Interviewer: The target is aconitate hydratase from Bacillales, possibly a single domain of it: MIALKDRQLVYEFLILDVAIRSLQHDIEHIQKLKFSSLYEQHLGAILNHLQRDITWRKKQLAGSKIRLIKWVKVNGNFSNAILATAGEDVSIRFSTHALKQNSQILIEKRMVPIE

The starting design is an 83-residue minibinder: NEEEEEEDAEEIIETIIQLRFGQPKKIRKRLYKIAEKIDENGKVSEEAEEELREAFKSLDDEARDRYRPAIESLPRRLRKIFQ

Predicted complex (target, then binder):
Amino acid sequence: MIALKDRQLVYEFLILDVAIRSLQHDIEHIQKLKFSSLYEQHLGAILNHLQRDITWRKKQLAGSKIRLIKWVKVNGNFSNAILATAGEDVSIRFSTHALKQNSQILIEKRMVPIE
Amino acid sequence: NEEEEEEDAEEIIETIIQLRFGQPKKIRKRLYKIAEKIDENGKVSEEAEEELREAFKSLDDEARDRYRPAIESLPRRLRKIFQ
């Protein structure tokens, strides 16, 4: 069982992990087909911010002996994150829909600087 | 039983943590306090259930829709909270 405080940090880390993977995939797609250097540079800057955010959280989780082992797709609607802990490994189930939308929120937050 | 109650508490706490994402500060605090109560009690009390029902109703349609599939996968006794 993961303490409540660490669960919040785990969720933030996992959403960042999904956002980063999604953004990397998008960047690779743009590079393969045809690229706009300005658009690719903008996405790269967002990726760098997300990578710094996740690195900080990964460090804090390591202090609690928590790390992501892997994602396991259960079906089209759910994925499980498998986490190593100080005790037994923990499996947490997430809605693919919620993961996708929350990761998009993180990317959009950085894509359009309001100020 | 106690094991079922702990599993229910864990499932609901997880749902609450996810629902907090992207919400205004006031709503995030409200949801976290409910999660703290459930965590401390080791179960979803009737009081916590009612507080969560009211908090969920205060979310906008987009937030509620985001978690509809996850909510529908909950045991029937837990799904009632979000109706």

How does it sit?

Designer: Binder helix 1 lies along target Arg7, Gln8 and Tyr11, and the loop after it sets Phe21 among target Tyr11, Ile15 and Ile105. Helix 2 covers target Leu4, while helix 4 meets target Phe78 and the stretch from His97 to Asn102. All structures and binding outcomes here are computed, not measured.

Interviewer: What does p.Ile13Leu do in binder helix 1?

Designer: Ile13 only grazes target Leu4 and Arg7. The variant is predicted to bind better and becomes the best design so far. Leucine's contacts are just as light, but binder Ile17 now reaches target Arg7, so the gain may come from neighbouring packing.

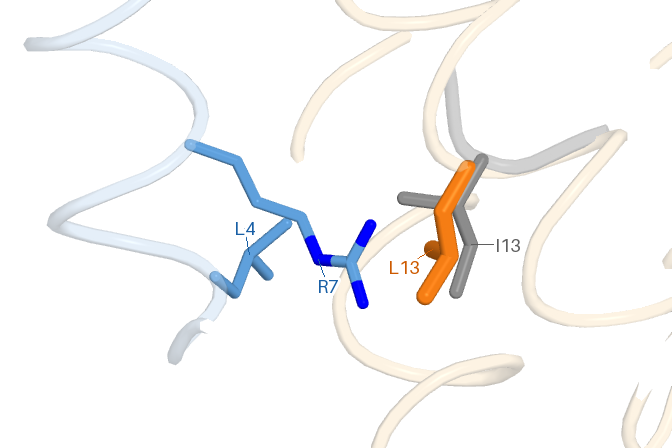
Position 13 with p.Ile13Leu beside target Leu4 and Arg7, showing the old side chain in gray, the new in orange and target residues in blue. The close-ups each come from a single predicted structure, whose polar contacts are dashed; the text goes by what most predictions agree on, which may be fewer bonds.

Interviewer: And p.Ala35Leu + p.Ala70Glu?

Designer: Ala35 rests against target Leu4, and Ala70 brushes target Phe78 and Ser95. Predicted affinity is far lower, so both alanines stay. No reliable binding arrangement emerges. Crowding or the added charge could be responsible, but neither substitution is isolated.

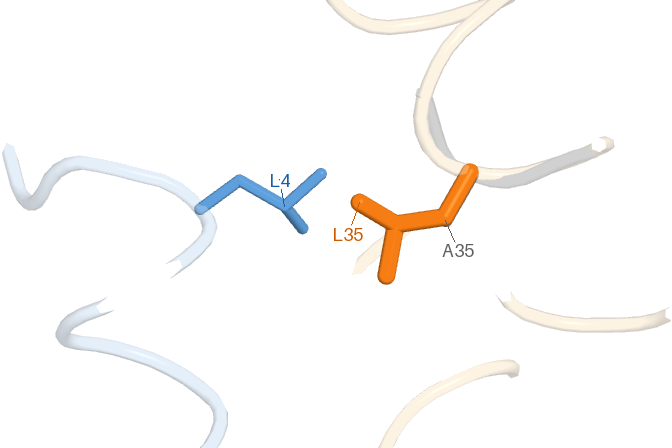
p.Ala35Leu near target Leu4, with the variant overlaid on the earlier design's pose.

Interviewer: What about p.Glu14Asn?

Designer: Glu14 forms a salt bridge with target Arg7 and lies against target Ile92. This variant is expected to be a much weaker binder and is dropped. Asparagine hydrogen-bonds to Arg7, but the charge pair and Ile92 contact disappear, and binder Phe21 leaves target Tyr11. Those losses probably outweigh the new bond.

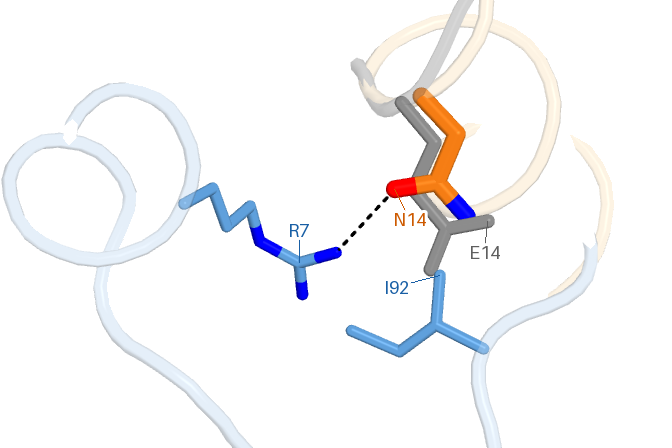
p.Glu14Asn with target Arg7 and Ile92.

Interviewer: In helix 4, p.Asp65Asn?

Designer: Asp65 has only a glancing contact with target His97. Predicted affinity is about unchanged, and aspartate stays. Asparagine is equally peripheral, suggesting this charge matters little.

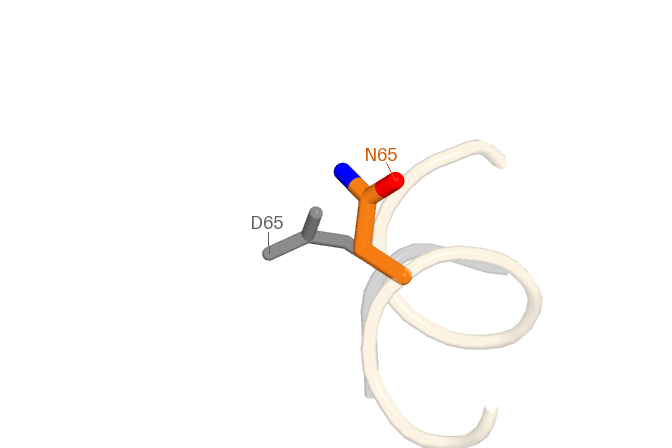
p.Asp65Asn, with no target residue close enough to draw.

Interviewer: Next door, p.Arg66Gln?

Designer: Arg66 lies across target Ala98 and Gln101, hydrogen-bonding to the latter. The variant is predicted to bind far worse and is set aside. It has no dependable placement on the target; glutamine may lack the necessary reach or charge.

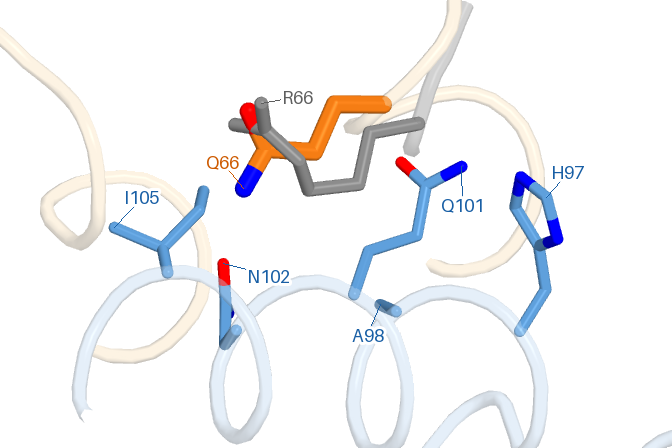
p.Arg66Gln overlaid on the earlier pose, near target Ala98, Gln101 and Asn102.

Interviewer: How about p.Pro69Phe + p.Ala70Gln?

Designer: Both original residues just skim target Phe78 and Ser95. Predicted affinity is higher, and the pair joins Leu13 in the best design so far. Phe69 settles against target His97, while Gln70 hydrogen-bonds to the backbone of target Arg93 and Ser95. The larger side chains plausibly bridge a gap, with the amide suiting an exposed strand, though neither earns the credit alone.

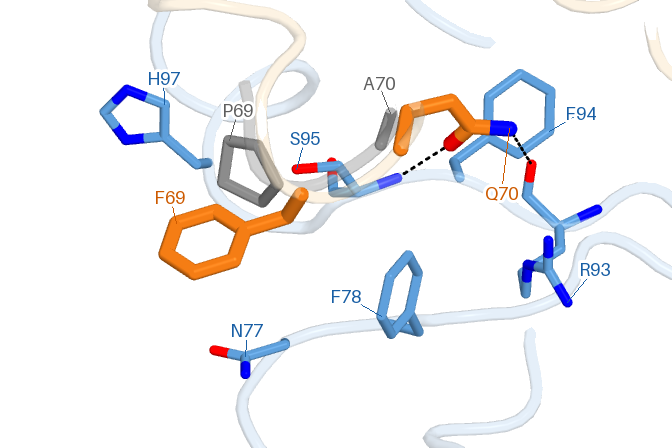
p.Pro69Phe + p.Ala70Gln with target Phe78, Arg93, Ser95 and His97.

Interviewer: Further along, p.Ser73Val?

Designer: Ser73 touches target Phe78 and hydrogen-bonds to target Arg93. With valine the design is predicted to bind far worse, so serine remains. The complex is too uncertain to read, but valine lacks the hydroxyl for that bond and adds branched bulk, either of which could hurt.

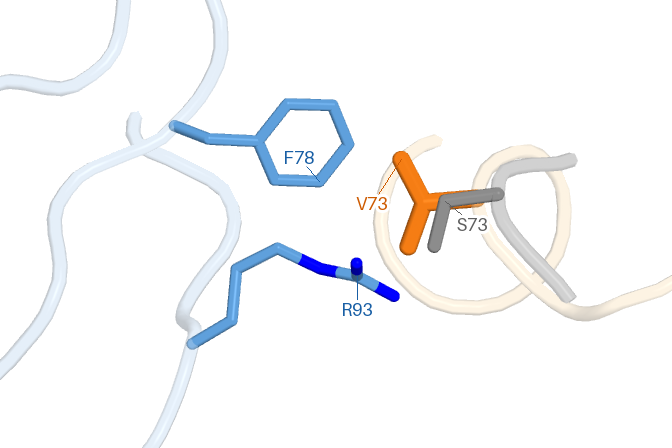
p.Ser73Val overlaid on the earlier pose, beside target Phe78 and Arg93.

Interviewer: What does p.Arg66Phe give?

Designer: Arg66 still contacts target Ala98 and bonds to target Gln101. A much weaker binder is expected, and arginine stays. No convincing pose appears. Since neither an amide nor an aromatic ring substitutes, the site seems to prefer a long, charged hydrogen-bond donor.

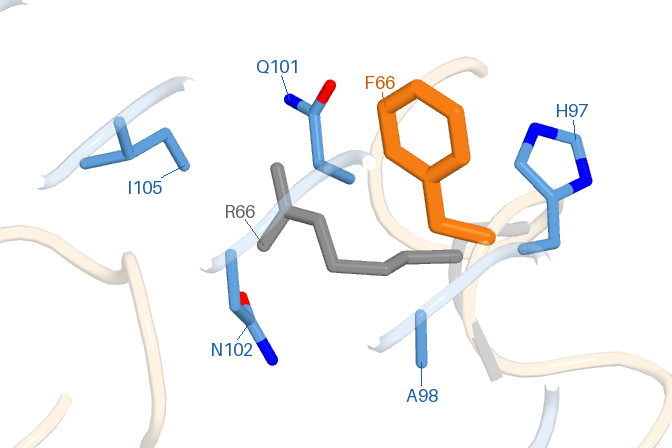
p.Arg66Phe with target Ala98, Gln101 and Asn102.

Interviewer: And p.Gln18Phe + p.Gln70Val?

Designer: Gln18 nestles against target Tyr11 and Phe94, and Gln70 holds the target strand's backbone. Predicted affinity is far lower, so both glutamines are retained. The new contacts are uncertain. Valine cannot make glutamine's side-chain hydrogen bonds, and phenylalanine might crowd its site, but their effects cannot be separated.

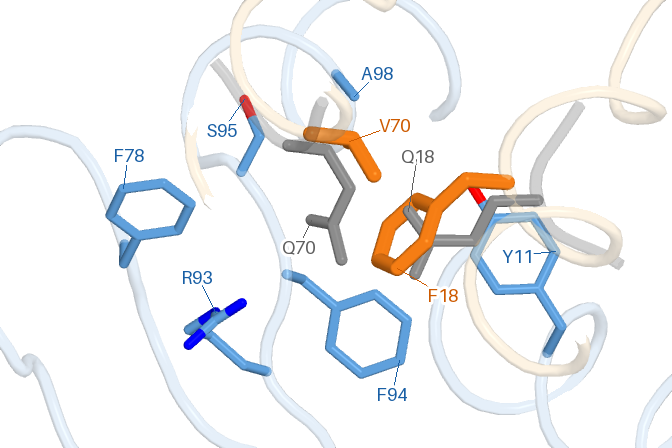
p.Gln18Phe + p.Gln70Val overlaid on the earlier pose, with target Tyr11, Arg93, Phe94 and Ser95.

Interviewer: What about p.Glu14Asn on the current background?

Designer: Here Glu14 makes only faint contact with target Arg7 and Ile92. The variant is predicted to bind better and becomes the best design so far. Asn14 hydrogen-bonds to Arg7, while binder Gln70 and Ser73 gain packing against target Phe94 and Arg93, respectively. Earlier, this substitution costs a salt bridge; now there is none to lose at this position, which may explain the reversal.

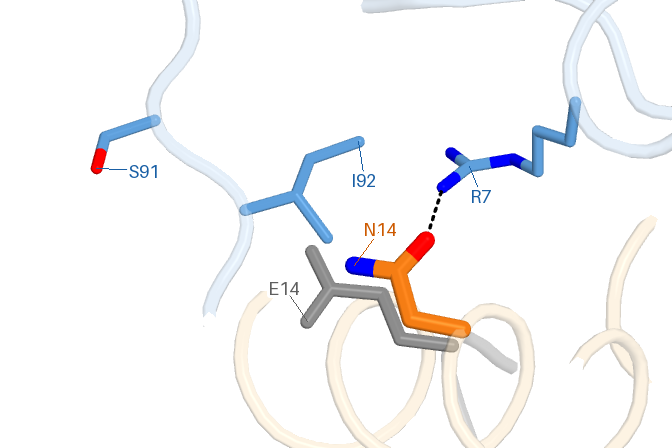
p.Glu14Asn with target Arg7, Ser91 and Ile92.

Interviewer: In helix 3, p.Phe56Tyr?

Designer: Phe56 makes no consistent contact with the target. Predicted affinity is lower, and phenylalanine stays. Tyrosine makes none either, yet binder Phe69 loses target Asn77 and binder Gln70 loses its packing against target Phe94. The hydroxyl may disturb how helix 4 is supported.

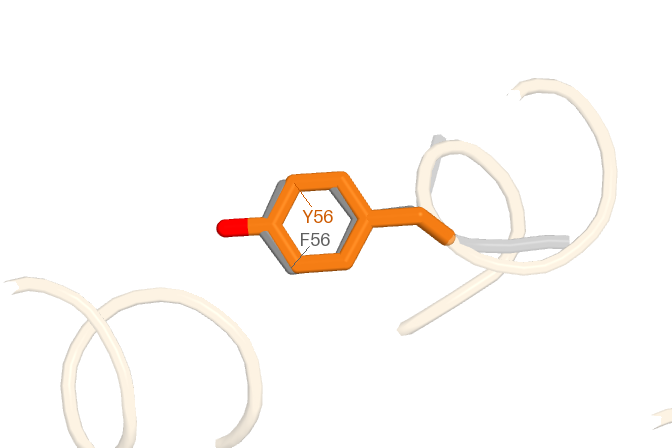
p.Phe56Tyr, with no target residue near enough to show.

Interviewer: How does p.Glu6Ile + p.Arg20Gly fare?

Designer: Glu6 has no regular target partner, whereas Arg20 hydrogen-bonds to target Gln8. The pair is predicted to bind far worse and is discarded. Ile6 brushes target Met1, which binder Glu10 now also contacts, but Gly20 loses the Gln8 bond. That loss and glycine's flexibility are plausible causes, though Ile6 may contribute.

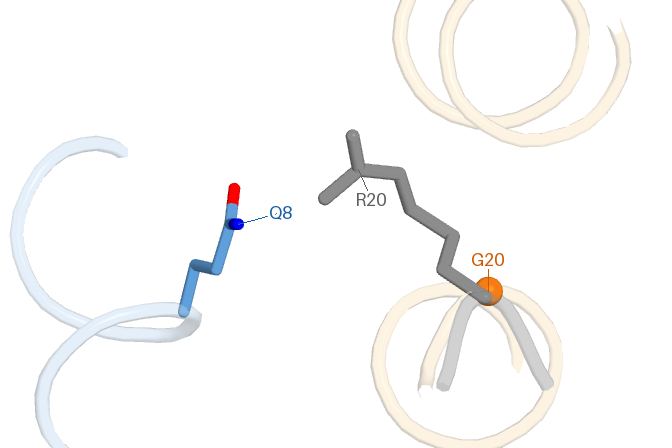
p.Arg20Gly beside target Gln8.

Interviewer: In helix 2, p.Asp39Glu + p.Asn41Lys?

Designer: Asp39 leans on target Leu4, and Asn41 has no lasting contact. Predicted affinity is essentially the same, so neither substitution is adopted. Glu39 keeps the Leu4 contact and adds a hydrogen bond to its backbone, Lys41 stays unengaged, and binder Gln70 loses packing against target Phe94. Gain and loss may cancel.

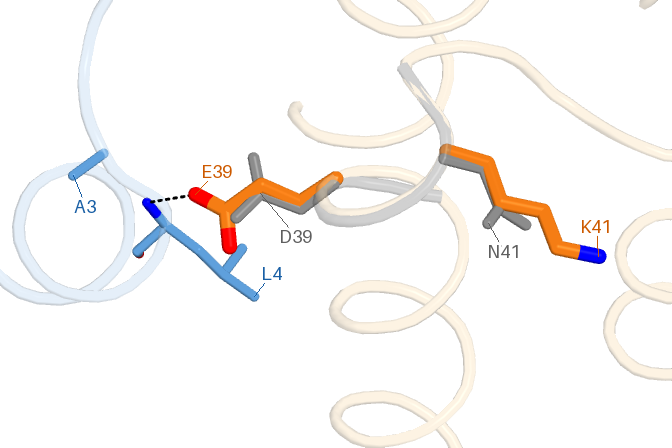
p.Asp39Glu + p.Asn41Lys with target Ala3 and Leu4.

Interviewer: And p.Tyr32Arg?

Designer: Tyr32 helps cover target Leu4. The variant is expected to be a far weaker binder, so tyrosine remains. Arginine finds no stable partner. A ring probably suits leucine better, and nearby target Lys5 may repel a positive charge.

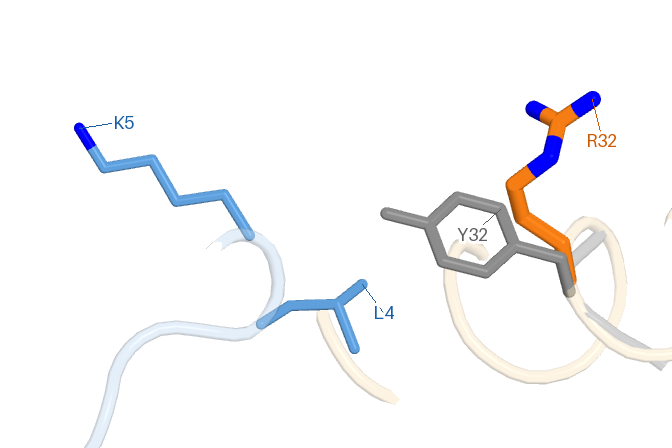
p.Tyr32Arg with target Leu4 and Lys5.

Interviewer: What happens with p.Leu13Arg + p.Phe69Asn?

Designer: Leu13 now rests against target Arg7, and Phe69 against target Asn77, Phe78 and His97. Predicted affinity is much lower, and the pair is rejected. No trustworthy pose results. Repulsion from Arg7, loss of aromatic packing, or both could explain it.

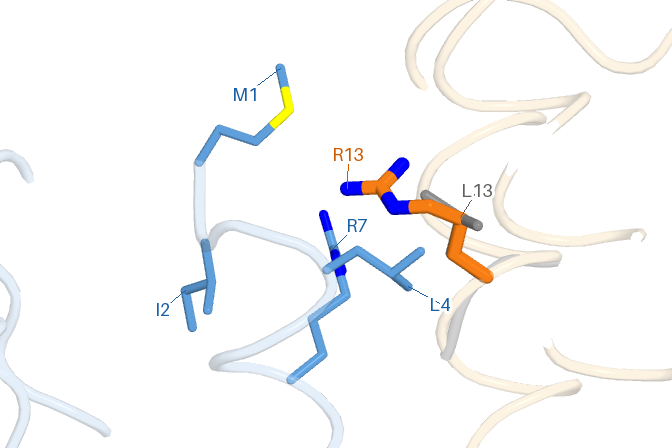
p.Leu13Arg overlaid on the earlier pose, near target Met1, Ile2, Leu4 and Arg7.

Interviewer: In helix 3, p.Glu51Ala?

Designer: Glu51 has no persistent target contact. The variant is nevertheless predicted to bind far worse, and glutamate stays. Alanine is also unengaged, while binder Gln70 and Ser73 lose their packing against target Phe94 and Arg93. The effect looks indirect, and these contacts do not readily explain its size.

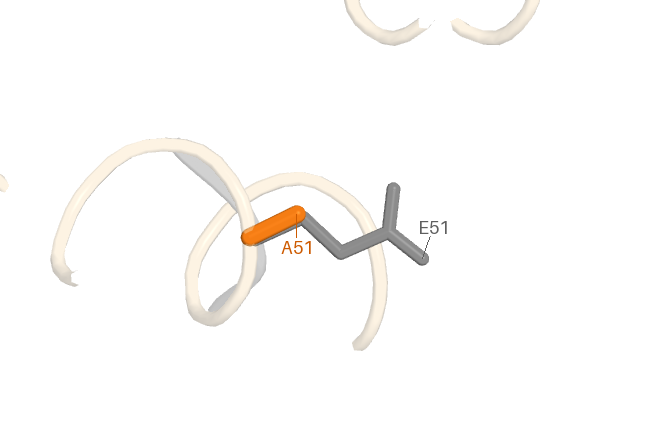
p.Glu51Ala, with no target residue within drawing range.

Interviewer: And p.Gly42Lys?

Designer: Gly42 sits in a binder loop without a settled target partner. A much weaker binder is expected, so glycine is kept. Lysine finds no partner either, but the pose shifts: binder Glu11 loses its salt bridge to target Arg93, and binder Ile17 and Phe21 leave target Gln8 and Tyr11, respectively. Glycine may permit a turn that aligns the helices.

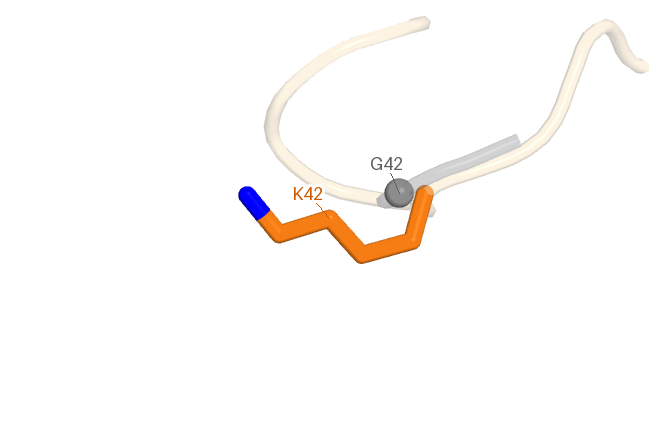
p.Gly42Lys, with no target residue close enough to appear.

Interviewer: Which design comes out best overall?

Designer: The one carrying p.Ile13Leu + p.Glu14Asn + p.Pro69Phe + p.Ala70Gln. It is predicted to bind far better than the start, with a confidently modelled interface. Its sequence is: NEEEEEEDAEEILNTIIQLRFGQPKKIRKRLYKIAEKIDENGKVSEEAEEELREAFKSLDDEARDRYRFQIESLPRRLRKIFQ

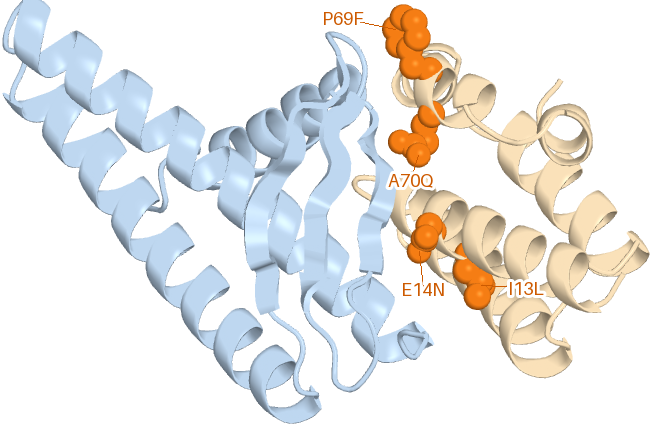
The whole final complex, with the target pale blue, the binder pale orange and side chains that differ from the start as orange spheres.

Interviewer: So what does this target want from a binder?

Designer: Along binder helix 4, the predictions favor an aromatic residue at 69 against target Phe78 and His97, together with glutamine at 70 to bond with the strand backbone. They also favor long, charged Arg66 beside target Gln101 and small, polar Ser73 beside target Arg93.

On helix 1, they favor Leu13 and, once Phe69 and Gln70 are present, Asn14 around target Arg7. In the final model, binder Glu10 and Glu11 pair with target Arg7 and Arg93, binder Arg20 bonds to target Gln8, and binder Ile17, Gln18 and Phe21 surround target Tyr11. On helix 2, the ring of Tyr32 suits target Leu4.

The predictions argue against arginine at 32 and, less directly because those substitutions come in pairs, against bulk at 18 or 35, arginine at 13 and glycine at 20. They also favor keeping binder Gly42, Glu51 and Phe56, where changes lower predicted affinity even though none of them directly holds the target.